# Substitutions in a minibinder against SpoVG

The target is the septation protein SpoVG from Eubacteriales. The site spans several of its strands, their neighboring loops and one face of a helix, and the binder is a 92-residue miniprotein. All structures and binding effects here are computed, not measured in a laboratory.

Target sequence: MEITDIKLRKLFNEGPLEAIYSITFDNELALHDVKLVKKEEGYIVVMPNRRLSNGLFKDIVHPINSVFRDKISSQIVNFHKNSLSNSEITLK

Starting binder: GVSPERVFEAIRAQARRAKRSPNLPNRIVALFPKRDGGAIWVPFFYDPKRNELLAFRVDGNYGSRLARIPFSSEADLRRKLREFAELIRDLQ

Predicted structure:
Amino acid sequence: MEITDIKLRKLFNEGPLEAIYSITFDNELALHDVKLVKKEEGYIVVMPNRRLSNGLFKDIVHPINSVFRDKISSQIVNFHKNSLSNSEITLK
Amino acid sequence: GVSPERVFEAIRAQARRAKRSPNLPNRIVALFPKRDGGAIWVPFFYDPKRNELLAFRVDGNYGSRLARIPFSSEADLRRKLREFAELIRDLQ
Repeated sequence: MEITDIKLRKLFNEGPLEAIYSITFDNELALHDVKLVKKEEGYIVVMPNRRLSNGLFKDIVHPINSVFRDKISSQIVNFHKNSLSNSEITLK
Repeated sequence: GVSPERVFEAIRAQARRAKRSPNLPNRIVALFPKRDGGAIWVPFFYDPKRNELLAFRVDGNYGSRLARIPFSSEADLRRKLREFAELIRDLQ
């Protein structure tokens, strides 16, 4: 399974939330509401999630093995960093 | 609002260990014990504009949201962090 498109939906200028992305897999499946959260060094990729009745949250979609998880999270982070280093990108 | 120092102390009161970045006072990482004898490192991101904490489970560039903890006061925060710590004891 391959990421075939990464699209920035929203960029934030405050708080821990940095960006919201949409991701397309194999040109066939779109995943929305993938969040990028700024941490001390770098970012974390957070899947769409829902609040449980006990007050905790759980991912509604997630990679089921660590190899694929690391692959997709790294690809999103790298895309974001490359977009920031290219000052020609205009954000709406 | 509640200062980042007071938020850190409230988290530290419930955690086995806690630390905060010297340059990012709104970023706190704390170690919470689990009932099974293990423990989990939980990064917290404090948003002082919204008076809320976001809590995550993190592995590399991948994160899962554990909780969103909005609070109205330091006392409310301390109560909610006690509840959070109890939920973490049984986290799987």

Each mutant is built from, and compared with, the best design so far, called the parent.

## 1. G60I and Y62V

The binder's Gly60 makes a backbone hydrogen bond to target Lys39. Its Tyr62 rests against target Met47, Pro63 and Arg69 and hydrogen-bonds to target Asp59.

Predicted affinity is far lower, and no reliable binding arrangement emerges. The loop may need glycine's flexibility, or valine may be too small to replace the ring.

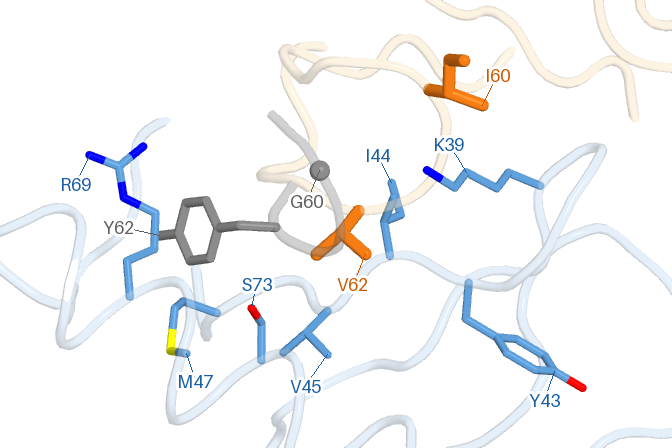
G60I and Y62V overlaid on the parent's pose near target Lys39, Met47 and Arg69, with old side chains gray, new ones orange and target residues blue. Each close-up shows one of several predicted models, with close polar atoms joined by dashes; the text follows the consensus of the predictions, so the two can differ.

## 2. Y62F and L87I

Y62F removes the hydroxyl that can bond to target Asp59, while L87I reshapes a helix side chain touching target Asn54 and Leu56.

The pair is predicted to be severely damaging. The binder's placement becomes uncertain, so contacts cannot show which substitution is responsible.

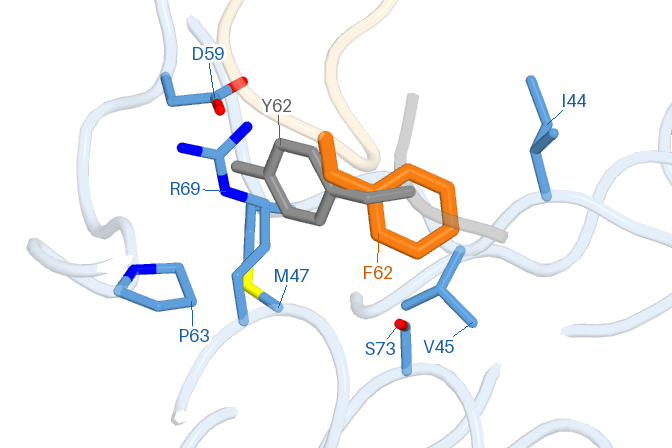
Y62F overlaid on the parent's pose beside target Met47, Asp59 and Pro63.

## 3. F56W and V58I

Two residues on one binder strand grow larger. Phe56 contacts target Val37, Ile44 and Val46, and binder Val58 also leans on that isoleucine.

This mutant is computed to be strongly unfavorable, with no convincing bound position. The hydrophobic patch may lack room for the combined bulk.

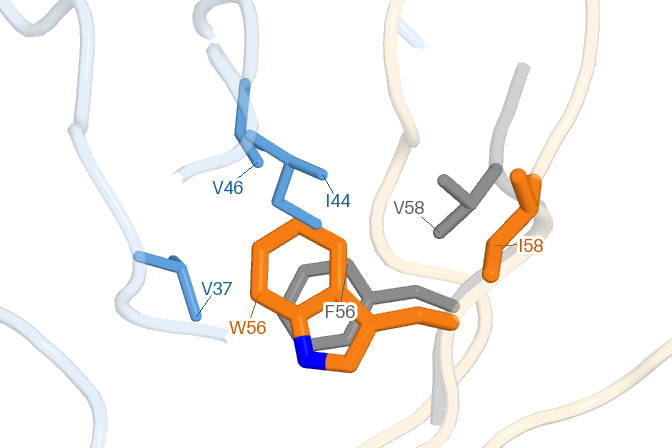
F56W and V58I overlaid on the parent's pose against target Val37, Ile44 and Val46.

## 4. R65F and I88L

Binder Arg65 lies against target Phe57, close to the target's positively charged Lys35. Ile88, in a binder helix, has no lasting target contact.

Predicted affinity is much higher, and this mutant becomes the parent. Phe65 nestles against target Asn49 and Phe57. Replacing charge repulsion with aromatic packing is a plausible explanation, although I88L may contribute too.

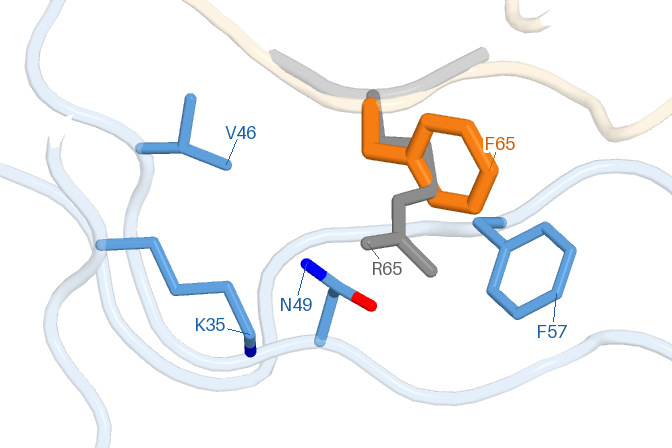
R65F among target Lys35, Asn49 and Phe57.

## 5. V58W and N61W

Binder Val58 touches target Ile44. In the adjoining loop, Asn61 pairs its backbone with target Val45 and contacts target Val77.

The two tryptophans are predicted to be highly damaging. Trp58 only grazes target Arg69, while Trp61 meets target Ile64, Asn65, Ser66 and Arg69. Backbone bonds to target Lys39 and Val45 disappear, suggesting that the large rings push the binder out of register.

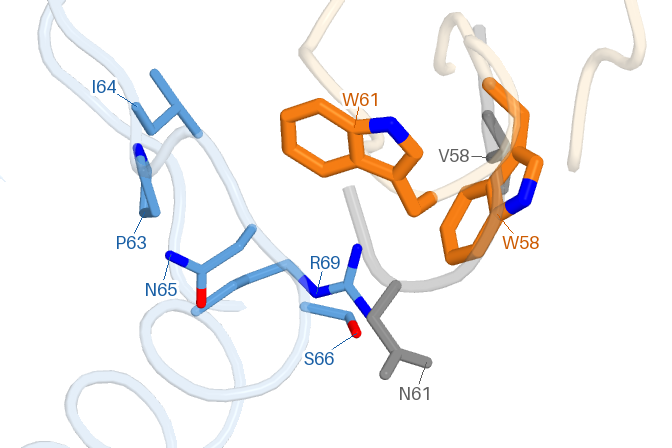
V58W and N61W near target Ile64, Asn65 and Arg69, with the parent overlaid on the new pose.

## 6. Y62R and S64F

Binder Tyr62 and Ser64 both hydrogen-bond to target Asp59, and the tyrosine also covers target Met47, Pro63 and Arg69.

Predicted affinity is sharply lower. Arg62 keeps only the contact with like-charged target Arg69, and Phe64 scarcely reaches target Asp59. Repulsion, lost hydrogen bonds and lost packing, including on target Ile44, probably add up.

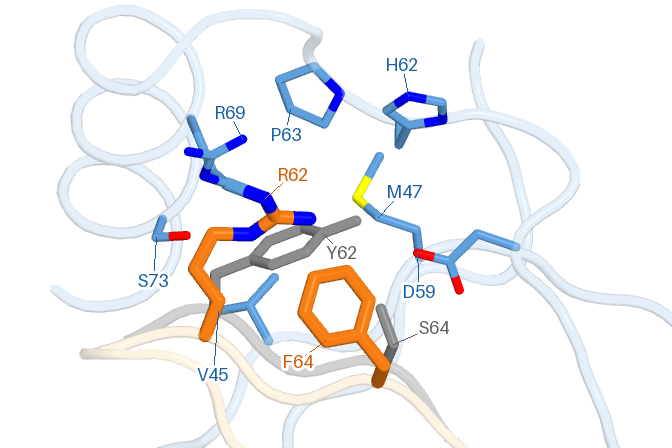
Y62R and S64F beside target Met47, Asp59 and Arg69.

## 7. F65Y and L66I

Binder Phe65 sits against target Asn49 and Phe57, and its neighbor Leu66 pairs backbones with the latter.

Though conservative, the change is computed to be very unfavorable. Both new residues keep those contacts, which leaves the loss unexplained.

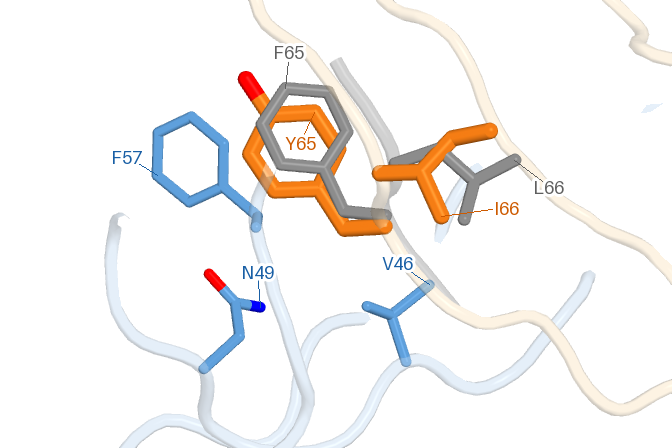
F65Y and L66I next to target Asn49 and Phe57.

## 8. F45Q and F84W

Phe45, on a binder strand, contacts target Pro16. Phe84, on a binder helix, contacts target Leu56.

This mutant's predicted affinity is much lower. Gln45 trades the proline contact for a hydrogen bond to the backbone of target Lys38, and Trp84 only brushes target Leu56. The new bond probably cannot repay the lost hydrophobic packing.

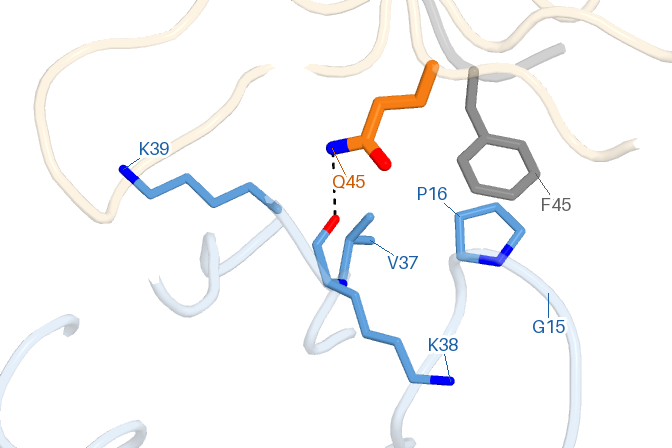
F45Q near target Pro16 and Lys38.

## 9. P25H and F84N

Binder Pro25 sits in a loop just within reach of target Glu40, while binder Phe84 presses against target Leu56.

Together, the substitutions are predicted to be very damaging. His25 remains marginal, Asn84 makes no stable target contact, and binder Leu87 loses target Asn54. A small polar residue may be unable to hold this helix against the target.

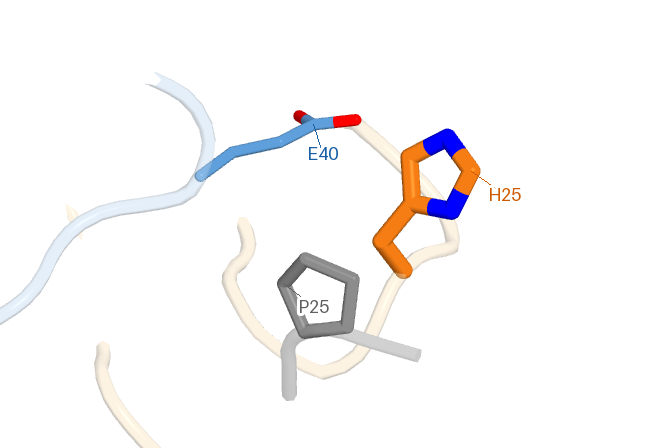
P25H near target Glu40, with the parent overlaid on the new pose.

## 10. F45L and D59S

Binder Phe45 touches target Pro16. The binder's own Asp59 lies against target Arg69 and forms a salt bridge with it.

The pair is predicted to be tolerated, without a clear gain, so the parent stays. Leu45 still covers the proline, and Ser59 hydrogen-bonds to the arginine. Each seems to preserve enough of the original interaction.

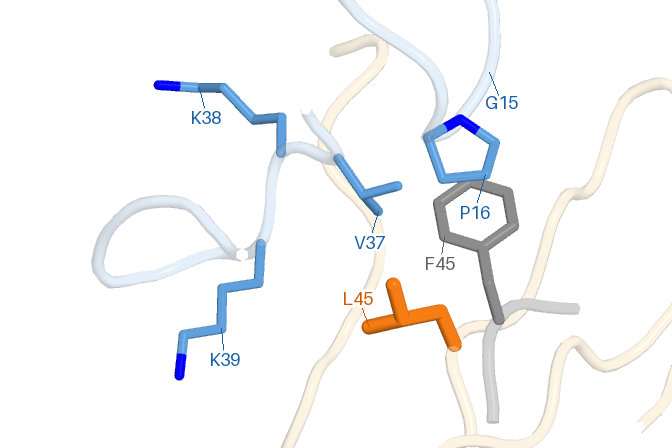
F45L beside target Gly15 and Pro16.

## 11. K19R and L24K

Lys19 lies on the binder's first strand and Leu24 in a nearby loop. Neither consistently touches the target in the parent.

The combination is computed to be favorable and is carried forward. Arg19 has no persistent target contact, and Lys24 just skims target Glu40. Added positive charge near that acid might help, but the contacts explain little.

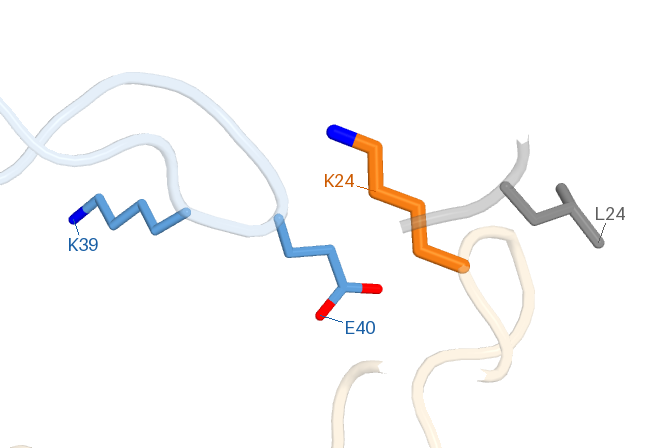
L24K near target Lys39 and Glu40.

## 12. R27Q and F65W

Binder Arg27 lightly touches target Lys38 and Lys39, while binder Phe65 rests on target Asn49 and Phe57.

Predicted affinity is lower. Gln27 gains hydrogen bonds to the target backbone at Lys38 and Glu40, and Trp65 exchanges target Asn49 for Lys35. The larger ring may fit less well, or losing arginine's charge may matter.

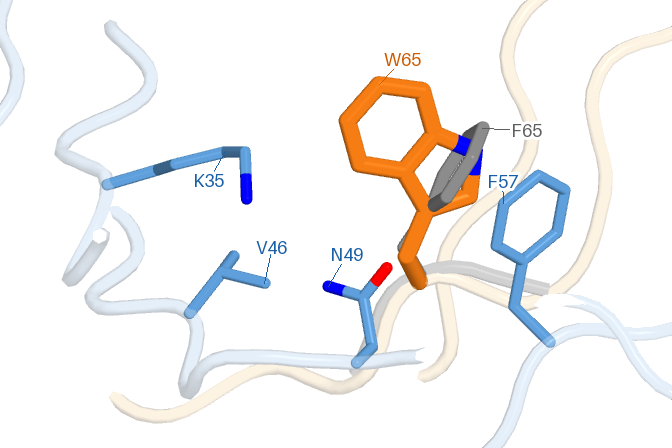
F65W among target Lys35, Asn49 and Phe57.

## 13. P43Q and F45Y

These positions share a binder strand. Pro43 has no regular target partner, and Phe45 meets target Pro16.

The mutant is predicted to be advantageous and becomes the parent. Gln43 bonds to the backbone of target Lys38 and lies along Lys39, while Tyr45 covers target Gly15 as well as Pro16. Binder Arg19 also gains a salt bridge to target Glu40. The broader interface probably helps, and removing proline may let the strand settle.

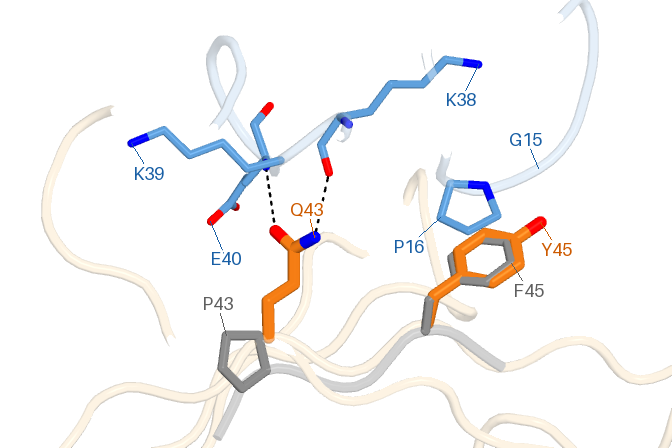
P43Q and F45Y beside target Gly15, Pro16, Lys38 and Lys39.

## 14. F56Y and L87Q

Binder Phe56 contacts target Val37 and Val46, and binder Leu87 contacts target Asn54 and Leu56.

Predicted affinity is essentially unchanged, and the parent is kept. Tyr56 adds target Ile44, while Gln87 retains target Leu56 and bonds to the backbone of Asn54. Added polarity seems acceptable here when most packing survives.

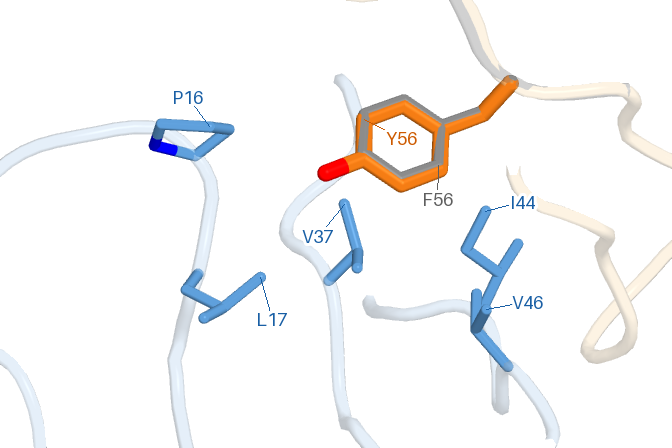
F56Y against target Val37, Ile44 and Val46.

## 15. Y45K and F65W

Binder Tyr45 covers target Gly15 and Pro16, and binder Phe65 meets target Asn49 and Phe57.

The result is computed to be strongly unfavorable. Lys45 touches target Pro16 and Val37 and bonds to the backbone of Lys38, while Trp65 adds target Lys35 to the existing contacts. Placing a positive charge near target lysines may be costly, and so may the bulkier ring.

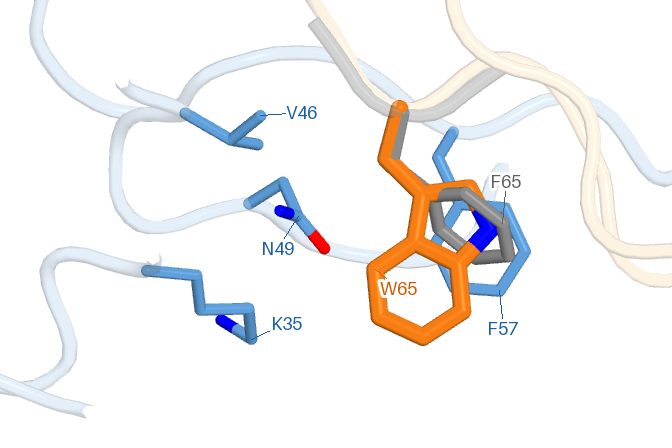
F65W beside target Lys35, Val46, Asn49 and Phe57.

## 16. Y45W and Y62F

Binder Tyr45 lies over target Gly15 and Pro16. Binder Tyr62 contacts target Met47, Pro63 and Arg69 and bonds to target Asp59.

This pair is computed to be roughly neutral and is not carried forward. Trp45 adds target Lys38, and Phe62 keeps its packing without the hydrogen bond. The hydroxyl looks dispensable here, hinting that mutant 2 suffered from L87I or from its different background.

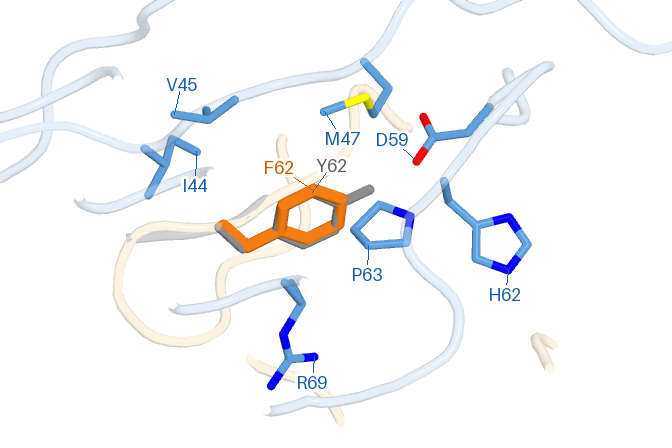
Y62F among target Met47, Asp59, Pro63 and Arg69.

## 17. Y62W and A67E

Binder Tyr62 occupies the target's Met47, Pro63 and Arg69 patch and bonds to target Asp59. Binder Ala67 makes only glancing contact with target Gly55, Leu56 and Phe57.

Predicted affinity is lower. Trp62 adds target Val45 but loses the hydrogen bond, and Glu67 lies against target Gly55 and Leu56. Crowding by the ring, or a charge against nonpolar surface, could outweigh the extra contact.

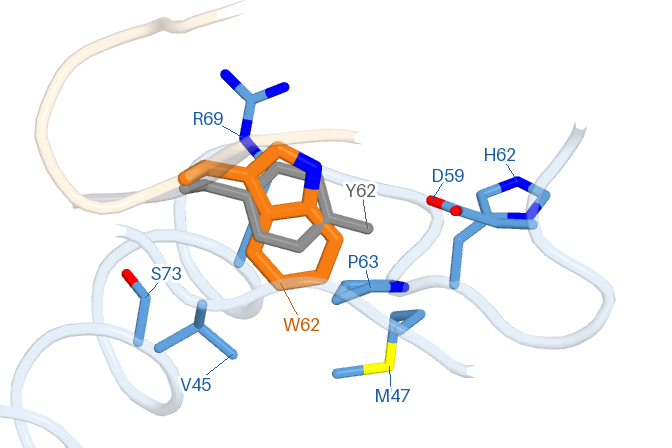
Y62W near target Val45, Met47, Pro63 and Arg69.

## What SpoVG wants from a binder

The best design is mutant 13, which carries K19R, L24K, P43Q, F45Y, R65F and I88L. Its predicted affinity is far higher than the starting binder's, and its interface is modelled with confidence.

Final binder: GVSPERVFEAIRAQARRARRSPNKPNRIVALFPKRDGGAIWVQFYYDPKRNELLAFRVDGNYGSFLARIPFSSEADLRRKLREFAELLRDLQ

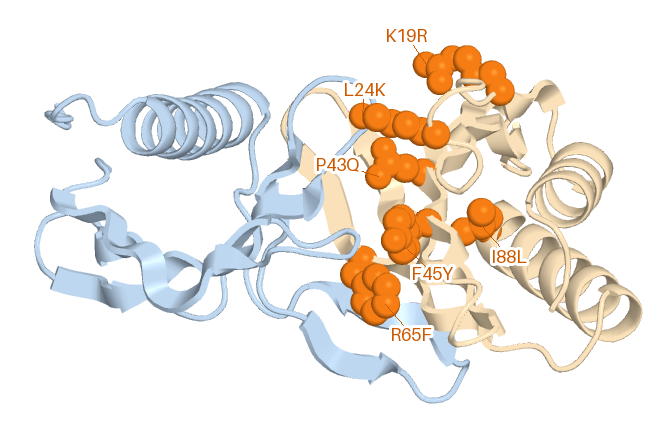
The final complex, with the target pale blue, the binder pale orange and substituted side chains as orange spheres.

The predictions favor preserving the backbone hydrogen bonds from binder Gly60, Asn61, Gly63 and Leu66 to target Lys39, Val45 and Phe57. Around them, they favor tyrosine or possibly phenylalanine at binder position 62, phenylalanine at 65, and an aromatic residue or leucine at 45, over target Pro16. Phenylalanine or tyrosine at binder position 56, together with Val58, covers the target's hydrophobic strand surface, while binder Phe84 and Leu87 hold target Leu56. At the rim, the favored design offers Gln43 to the target backbone and positive charge to target Glu40.

The predictions disfavor tryptophan in the closely fitted center, positive charge beside target Lys35 or Arg69, and glutamine, lysine or asparagine where they replaced rings at binder position 45 or 84. Because every mutant pairs two substitutions, these preferences for individual positions remain inferences.